The site on this VRR-NUC domain-containing protein from Caudoviricetes posed a problem of mixed chemistry. Its helices and loops placed arginines close to glutamates, with exposed backbone and small nonpolar patches among them. An antibody Fv had to complement one charge without being repelled by its neighbor, and cover the nonpolar surface without stranding polar groups away from water.

Target sequence: MLEASIEKYLIGVVKKYQGISLKLVPFGLKGIPDRLIVLPGPRIIFCELKRPEGGRYSPHQIEWRRRLTALGCEWAGVKTKAEVDALIGGTPNEQ

Starting Fv: VH: QVQLQQSGADLVRPGASVKLSCTASGFNLRFHDMHWVKQRPEQGLEWIGRIKAGDGEAKYAPKFQDKATLTADTSSNTAYLQLSSLTSEDTAVYYCGRDLQIDSWGQGTTLTVSS VL: DIVMTQSQKLMSTSVGDRVSITCKASQIVKTNLAWYQQKPGQSPKPLIYLASNRDTGVPDRFTGSGSGTDFTLTINNVQSDDLADYFCLQDDSDPSTFGAGTKLELK

In silico complex, binder last:
Amino acid sequence: MLEASIEKYLIGVVKKYQGISLKLVPFGLKGIPDRLIVLPGPRIIFCELKRPEGGRYSPHQIEWRRRLTALGCEWAGVKTKAEVDALIGGTPNEQ
Amino acid sequence: QVQLQQSGADLVRPGASVKLSCTASGFNLRFHDMHWVKQRPEQGLEWIGRIKAGDGEAKYAPKFQDKATLTADTSSNTAYLQLSSLTSEDTAVYYCGRDLQIDSWGQGTTLTVSS
Amino acid sequence: DIVMTQSQKLMSTSVGDRVSITCKASQIVKTNLAWYQQKPGQSPKPLIYLASNRDTGVPDRFTGSGSGTDFTLTINNVQSDDLADYFCLQDDSDPSTFGAGTKLELK
Repeated sequence: MLEASIEKYLIGVVKKYQGISLKLVPFGLKGIPDRLIVLPGPRIIFCELKRPEGGRYSPHQIEWRRRLTALGCEWAGVKTKAEVDALIGGTPNEQ
Repeated sequence: QVQLQQSGADLVRPGASVKLSCTASGFNLRFHDMHWVKQRPEQGLEWIGRIKAGDGEAKYAPKFQDKATLTADTSSNTAYLQLSSLTSEDTAVYYCGRDLQIDSWGQGTTLTVSS
Repeated sequence: DIVMTQSQKLMSTSVGDRVSITCKASQIVKTNLAWYQQKPGQSPKPLIYLASNRDTGVPDRFTGSGSGTDFTLTINNVQSDDLADYFCLQDDSDPSTFGAGTKLELK
């Protein structure tokens, strides 16, 4: 519902920045991030499209966050169009 | 690679305020929560609160609601803990930590409140 | 507030032993329980997250178990480098709360 609207917006913004947004559809993998974003640089972002209140991600989502960030991948949860803009238009050097 | 670098030790007088900093490197603080934890030898570890740097949303433990203010500056990738109306009870080591199920801790900042 | 009880304040052991450190929550916290190691003068070091997952770089001899209210950190084949305080953290509900810690020392 709200996630679908933000997803459409995110896809558009990623394209504006000459990137690729791929929907991740897992077979048997709970909590995998909703999208993989690839931007020039390269910049690789795993993105959750409906960040929960107070950062209370499910256990499987926490596991993926920790695994991906330990590997040096950028991970983010977004809920609003403003957050999508900040994520995609942010500097690649903030990591 | 992920690092949380905290500001140096501070010695302050009762009644003053202090602002402690925690600068993140290796990740974009904007999209993570930053927690603050107080440690005293006899009182153990106490969670002060957390802030999401991107929108400034903060949650506080009731004990610290009127003592602590959490802020963040995403342009400098830095989170802040401000403590007001300092007393000797505020003498402690203060840590910052990333996200629920804290996966990275700063080195700690020693605050001494001396009359 | 959820009270996290570590009933053993101090545990004495020998190199090569197996020790178990317990943490009991006053209310159900599901698996939202983490374990940390802290040596004198250092910040906490993550050991276990979500009750049973080892953090990056943590040796296999550290294991976590439990869910709900009763949690255990087990250290197999204790090494002299394991001399530290060990404490649990629940973050299922605000305020997050810590156990008072268990100091592990060698005999």

Residues were numbered sequentially along each chain, with binder residues marked VH or VL. All structures and binding effects were computed predictions, and none was measured experimentally.

In the starting model, VL D94, VH D99 and VL D55 formed salt bridges with target R56, R65 and R66, respectively, while VH F31 lay against a nonpolar patch. Several like charges also faced each other across the interface. A script chose the mutations, and each variant was built on, and compared with, the best design so far.

## Variant 1: VL L50V

VL L50V shortened a CDR-L2 leucine that rested on target P59 and I62. The prediction was that the binder might well bind much as before, and the mutation was not kept. Valine reached the same residues and also target E63, while polar contacts shifted elsewhere, with VH D55 and VH E57 pairing with target K79. Either aliphatic side chain apparently suited this surface.

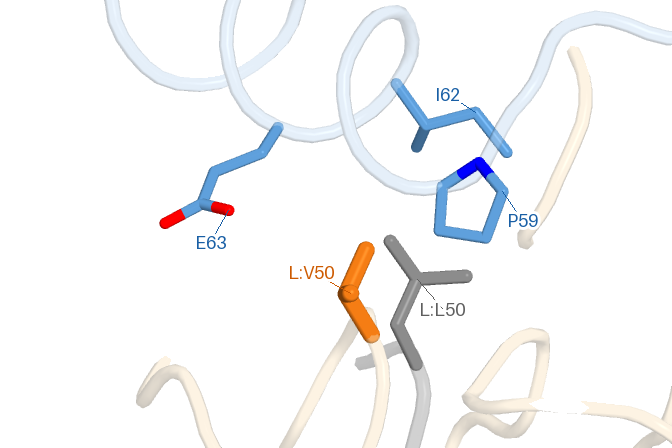
VL L50V beside target P59, I62 and E63, with the old side chain gray, the new one orange and target residues blue. Throughout, dashed lines are the polar contacts of just the one model drawn; the text follows the consensus of the predictions, so the two can differ.

## Variant 2: VH D33R

VH D33R reversed the charge of a CDR-H1 aspartate that grazed target G54 and G55. Introduced into this binder, it was a large predicted setback for binding. No reliable pose emerged, but a long cation probably fitted poorly near target R51 and R56.

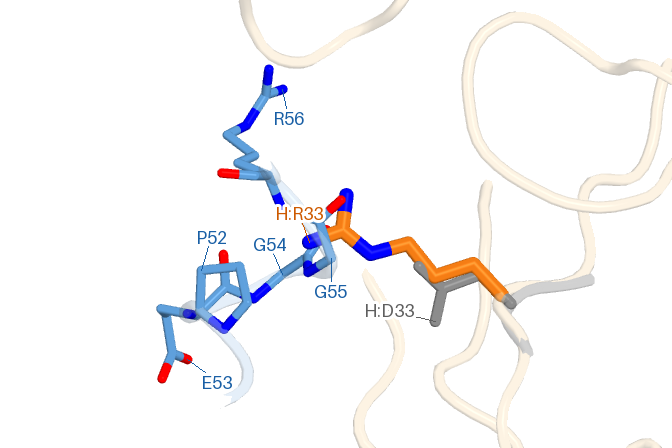
VH D33R laid onto the earlier design's pose, near target E53, G54, G55 and R56.

## Variant 3: VL N53S

VL N53S placed a smaller polar residue in CDR-L2, where asparagine had only brushed target E63. The model expected binding to hold, and the starting design was retained. Serine was equally peripheral, although VL Y49 gained a hydrogen bond to target E63. The original amide seemed to contribute little.

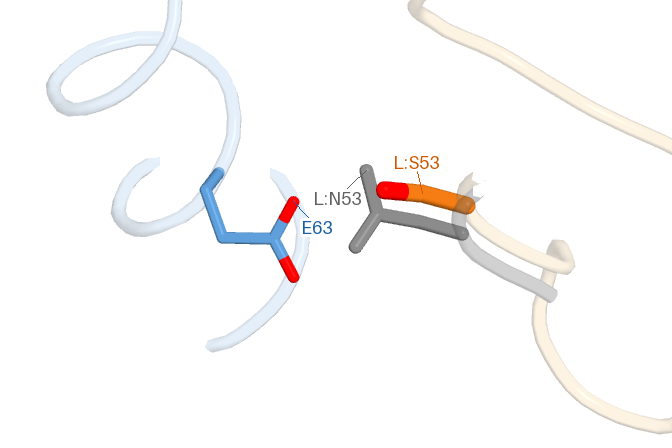
VL N53S beside target E63.

## Variant 4: VL Y49K

VL Y49K replaced a framework tyrosine that lay against target E63 and R66. Our model suggested that this severely hindered recognition of the target, and it could not place the binder with confidence. Lysine might have paired with the glutamate, but it presumably sacrificed a flat packing surface and brought positive charge toward the arginine.

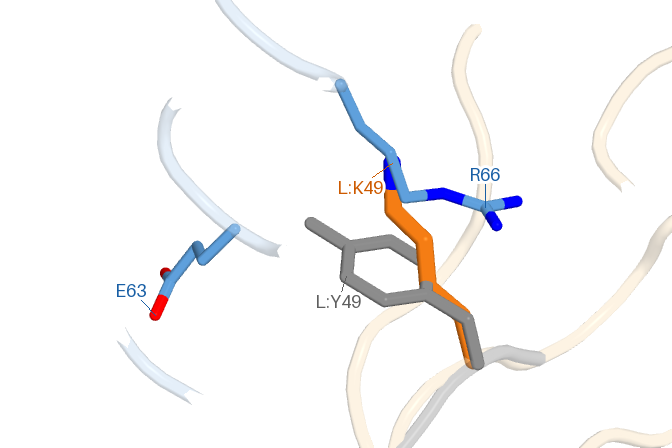
VL Y49K laid onto the earlier design's pose, with target E63 and R66.

## Variant 5: VH F31Y, D33R and Q101Y

VH F31Y added a hydroxyl to the ring covering target A76, V78, A86 and L87. It came with VH D33R, near target G54 and G55, and VH Q101Y, at a CDR-H3 position whose backbone hydrogen-bonded to target R66. With these mutations, the binder was predicted to bind far less avidly. The pose was uncertain, and because VH D33R had been damaging alone, neither tyrosine could be judged.

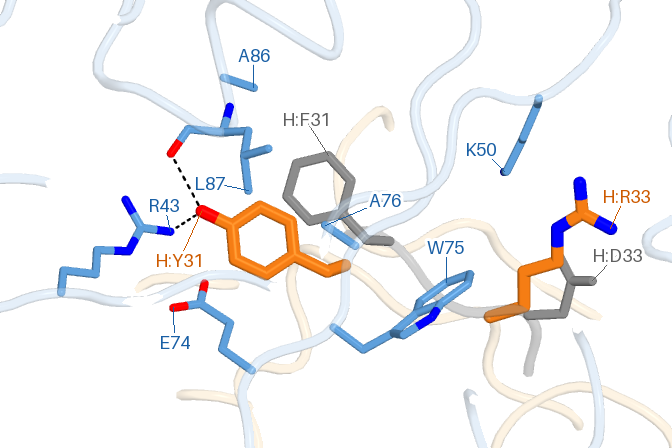
VH F31Y and D33R, with target residues including W75, A76, A86 and L87.

## Variant 6: VH K52F and L100N, VL Y49D

VH K52F removed a CDR-H2 lysine pressed against the like-charged target R51. VH L100N replaced a CDR-H3 leucine touching target R56 and R65, and VL Y49D replaced the ring over target E63 and R66. Together they were a major setback for predicted binding, with no dependable structure. Exchanging packing residues for small polar ones may have been responsible, and could have masked any benefit from the phenylalanine.

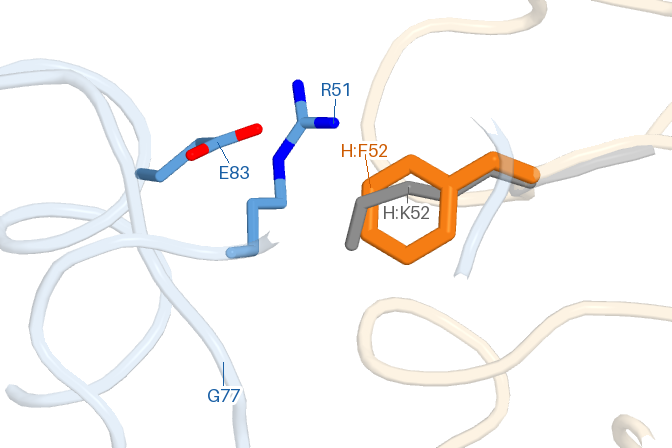
VH K52F laid onto the earlier design's pose, near target R51, G77 and E83.

## Variant 7: VH K52D and Q101L, VL N53K

VH K52D reversed the charge next to target R51, VH Q101L altered the residue whose backbone met target R66, and VL N53K changed the asparagine skirting target E63. For this combination, the model expected binding to fall steeply. Both new charges looked complementary on paper, but without a trustworthy pose the loss could not be traced to any one mutation.

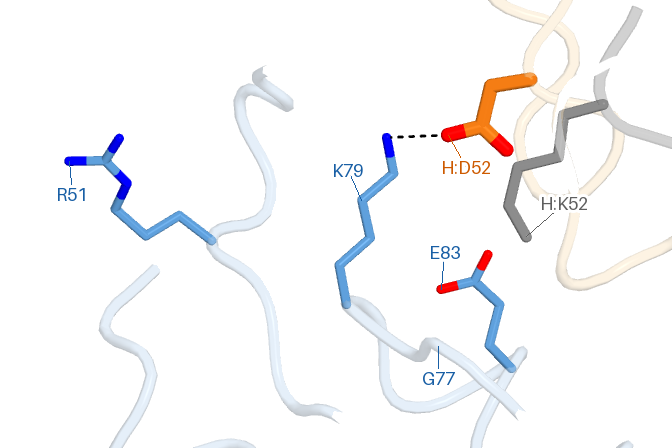
VH K52D among target R51, G77, K79 and E83.

## Variant 8: VH G26N, F27L and R50K

VH G26N and VH F27L changed CDR-H1 residues that scarcely reached target Q95. VH R50K replaced a CDR-H2 arginine that hydrogen-bonded to the backbone of target G54 and sat close to target R56. Our model suggested that the set greatly impaired recognition. The binding geometry was unresolved, leaving a reshaped CDR-H1 and loss of the arginine's hydrogen bond as possible causes.

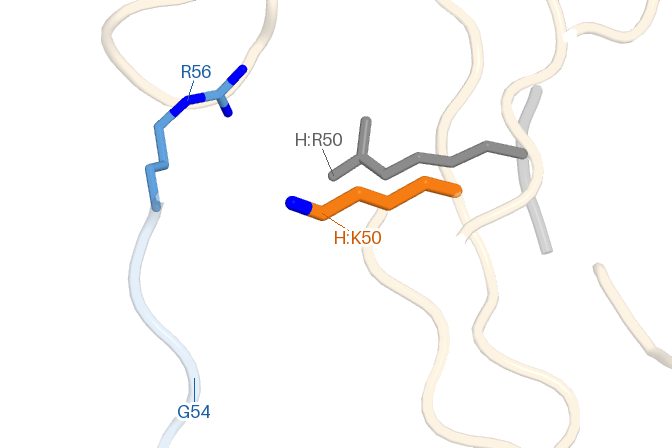
VH R50K with target G54 and R56.

## Variant 9: VH F27L and D55N, VL T56Y

VH D55N neutralized a CDR-H2 aspartate near target E83, while VH F27L and VL T56Y changed residues in faint contact with target Q95 and A70, respectively. So modified, the binder was expected to bind much less avidly, and its placement was doubtful. The original contacts did not explain this. VH F27L was shared with the preceding variant, hinting that the phenylalanine supported its loop, but it was never tested alone.

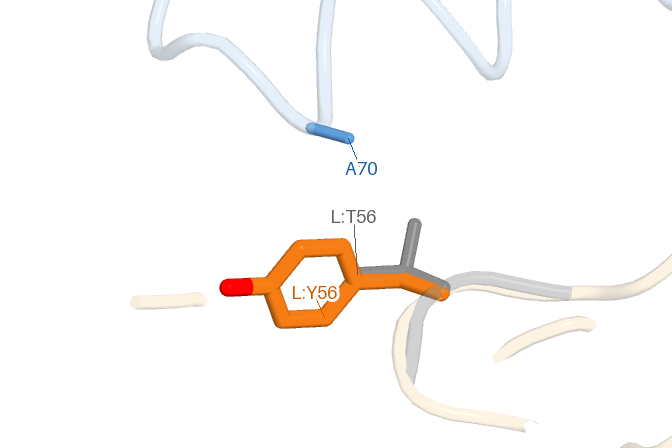
VL T56Y laid onto the earlier design's pose, beside target A70.

## Variant 10: VH K52Y

VH K52Y put tyrosine in place of the lysine that lay against target R51. Introduced alone, it was a large improvement for predicted binding, and this variant became the best design so far. Tyrosine still packed against target R51 and added a hydrogen bond to target E83, while VH D33 gained a salt bridge with target R51. A neutral ring probably relieved repulsion while preserving packing. Phenylalanine and aspartate had also removed the positive charge, but only alongside other mutations.

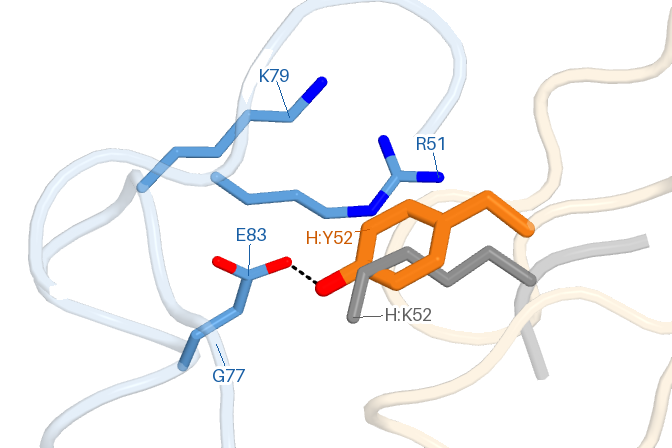
VH K52Y among target R51, G77, K79 and E83.

## Variant 11: VH N28R

On the design now carrying VH Y52, VH N28R lengthened a CDR-H1 residue that had no consistent target contact. The model expected binding to stay about level, and the mutation was set aside. Arginine hydrogen-bonded to the backbone of target A86 and L87, and VH D103 settled against target R66. The new charge also approached target R43, however, which may have cancelled those gains.

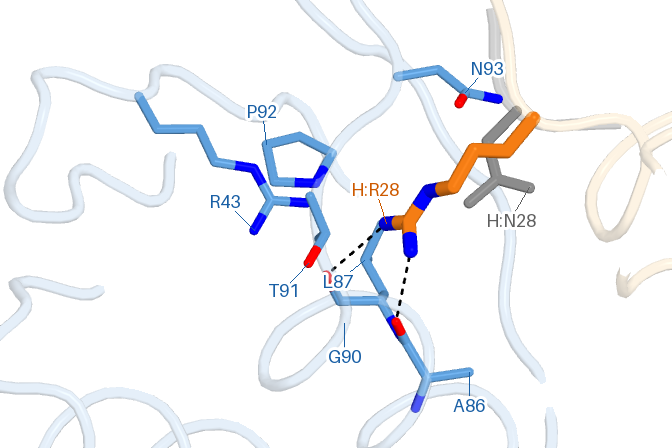
VH N28R with target residues including R43, A86 and L87.

## Variant 12: VH Y52F and L100Y, VL N53V

VH Y52F removed the hydroxyl bonded to target E83, VH L100Y enlarged the leucine against target R56, and VL N53V made the position beside target E63 nonpolar. Our model suggested that these changes strongly hindered recognition, and it offered no credible pose. Crowding at VH position 100 or the missing hydroxyl could have contributed, but their effects were inseparable.

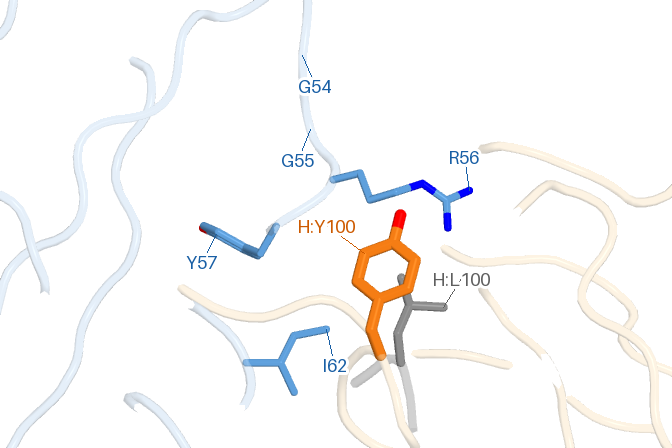
VH L100Y near target G54, G55, R56, Y57 and I62.

## Variant 13: VL Y49F

VL Y49F removed the hydroxyl from the framework ring against target E63 and R66. By prediction, the binder might well bind just as before, so tyrosine stayed. Phenylalanine preserved that packing and also reached target I62. Set beside the lysine result, this implied that the ring mattered more than its hydroxyl.

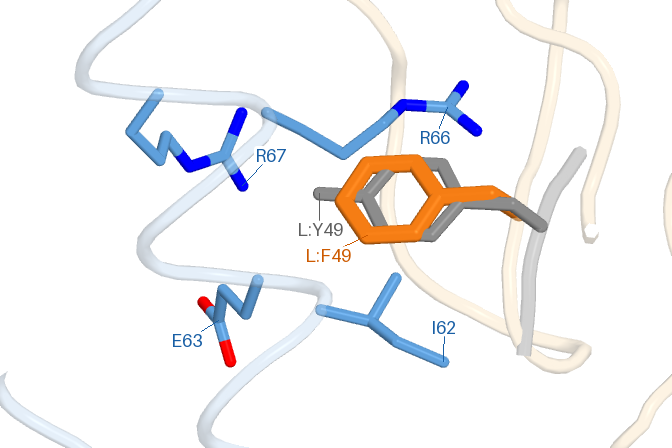
VL Y49F with target I62, E63, R66 and R67.

## Variant 14: VH N28R, Y52K and D99Y

VH N28R again changed the unengaged asparagine, VH Y52K reverted the tyrosine touching target R51 and E83, and VH D99Y replaced the CDR-H3 aspartate paired with target R65. The combination was a severe setback for computed binding, and the new contacts could not be assigned. Since VH N28R had been neutral and lysine much poorer than tyrosine, the reversion was a likely cause, perhaps compounded by loss of the salt bridge.

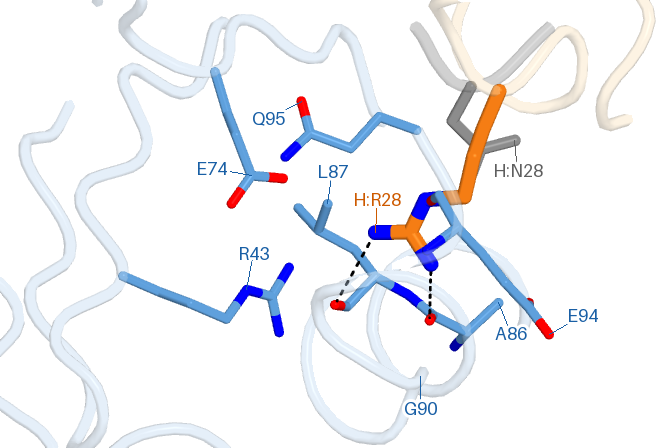
VH N28R with target residues including R43, E74, A86 and L87.

## Variant 15: VH R30F and D33E, VL N32Y

VH R30F replaced a CDR-H1 arginine resting on target A86, and VH D33E lengthened the aspartate paired with target R51. VL N32Y changed a CDR-L1 asparagine with no stable target contact. The model expected binding to rise, and all three mutations were carried forward.

VH F30 packed against target E83 and A86, while VL Y32 lay on target P59 and hydrogen-bonded to the backbone of target Y57. VH E33 only skimmed target G54 and R56, leaving VH D55 to pair with target R51, albeit near target E83. VH H32 gained a hydrogen bond to target R65, whereas VH Y52 lost its bond to target E83, and VH F31 and VH D99 lost some packing. The added aromatic contacts plausibly outweighed these losses, although no mutation was isolated.

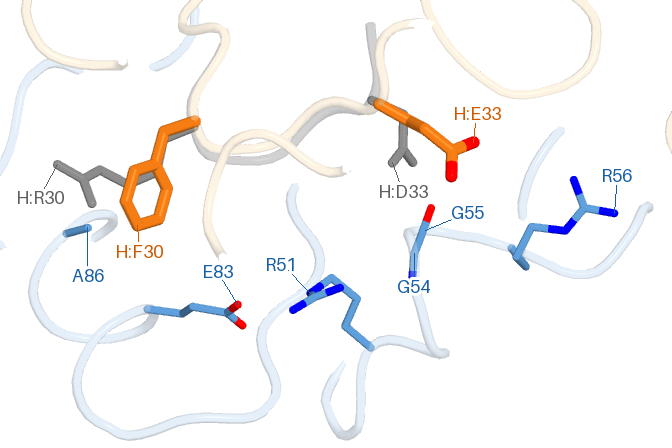
VH D33E and R30F with target R51, G54, G55, R56, E83 and A86.

## Variant 16: VL Y32K

VL Y32K replaced the newly introduced tyrosine that touched target Y57 and P59. Our model suggested that it sharply weakened recognition. Lysine nevertheless kept both the backbone hydrogen bond and the proline contact, so the local contacts did not explain the loss. Elsewhere, VH L100 lost a backbone hydrogen bond to target R66, and VH R50 gained a bond to target G54. A flexible, charged chain may have been a poor substitute for a rigid ring.

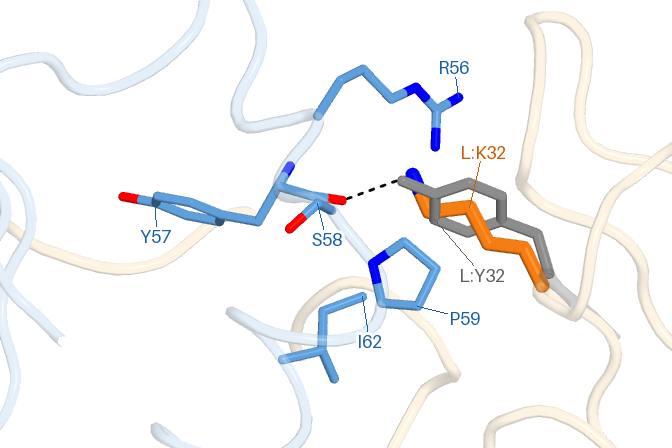
VL Y32K near target R56, Y57, S58, P59 and I62.

## Variant 17: VL Y32E

VL Y32E placed an acid where the same tyrosine met target Y57 and P59. With this mutation, the binder was predicted to bind far less avidly. Glutamate lost the hydrogen bond and hardly reached target P59. VH Y52 regained its bond to target E83, but VH H32 and VH D55 lost their links to target R65 and R51. That both charges fared badly suggested a preference for a neutral aromatic residue against the proline.

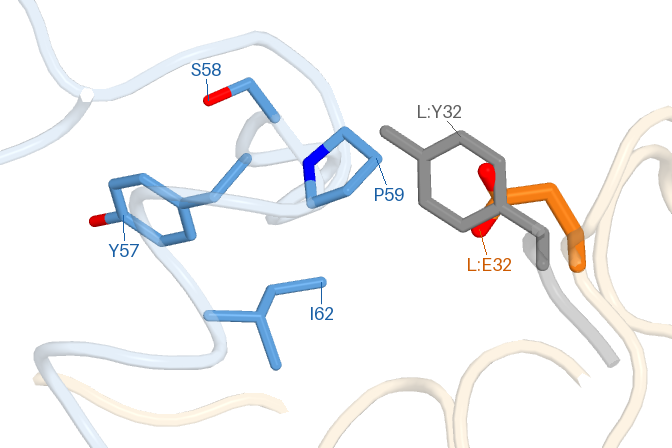
VL Y32E near target Y57, S58, P59 and I62.

## Variant 18: VH D99N and L100Q, VL N53K

VH D99N neutralized the partner of target R65. VH L100Q replaced a leucine that packed against target R56 and I62 and bonded through its backbone to target R66, while VL N53K changed the asparagine at the edge of target E63. Together they were a setback for predicted binding and were not kept.

VH N99 touched target R65 without a salt bridge, and VH H32 lost its hydrogen bond there. VH Q100 kept its packing but bonded to the backbone of target Y57, and VL K53 formed a salt bridge with target E63. These and other new contacts perhaps failed to repay the looser hold on target R65.

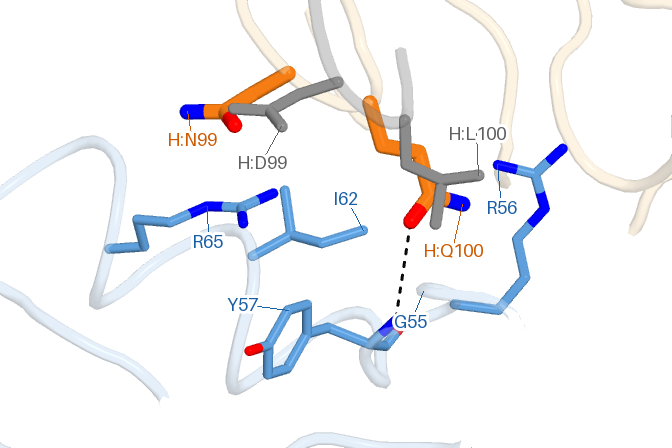
VH L100Q and D99N with target G55, R56, Y57, I62 and R65.

## The resulting design and the preferences of the site

The best design overall was variant 15, which carried VH R30F, D33E and K52Y together with VL N32Y. Its interface was modelled with confidence, and its predicted binding was far better than that of the starting Fv.

Final Fv: VH: QVQLQQSGADLVRPGASVKLSCTASGFNLFFHEMHWVKQRPEQGLEWIGRIYAGDGEAKYAPKFQDKATLTADTSSNTAYLQLSSLTSEDTAVYYCGRDLQIDSWGQGTTLTVSS VL: DIVMTQSQKLMSTSVGDRVSITCKASQIVKTYLAWYQQKPGQSPKPLIYLASNRDTGVPDRFTGSGSGTDFTLTINNVQSDDLADYFCLQDDSDPSTFGAGTKLELK

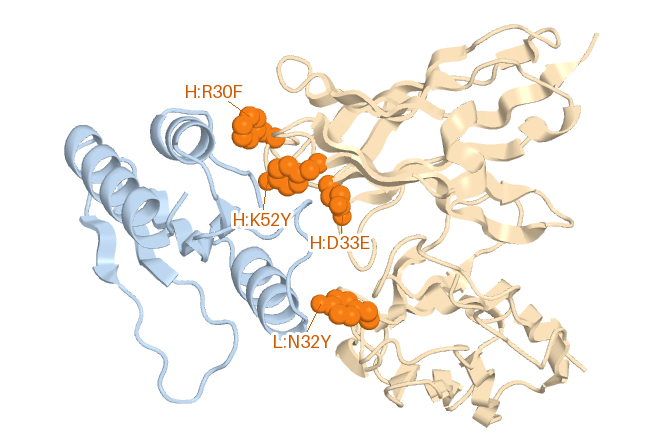
The whole final complex, with the target pale blue, the binder pale orange and side chains that differ from the start as orange spheres.

The predictions favored acidic partners for the target's arginines: VH D55 for R51, VL D94 for R56, VH D99 for R65, and VH D103 and VL D55 for R66. Backbone hydrogen bonds reinforced these pairs, from VL D91 and D92 to target R56 and from VH L100 and Q101 to target R66. Support for this network came mainly from the modelled structure, since none of these positions was mutated alone.

Around the charges, the predictions favored neutral packing surfaces. The clearest cases were tyrosine at VH 52 against target R51, tyrosine at VL 32 against target Y57 and P59, and tyrosine or phenylalanine at VL 49 against target R66. VH F30 and F31 covered the patch around target A86, VH L100 lay against target R56 and I62, and VL 50 accepted leucine or valine.

The changes to avoid, by these predictions, were lysine at VH 52 or VL 49, arginine at VH 33, and lysine or glutamate at VL 32. Single changes at the peripheral VH 28 and VL 53 brought no clear gain, even when hydrogen bonds appeared. Overall, the model preferred a binder that met the target's arginines with carboxylates and uncharged rings.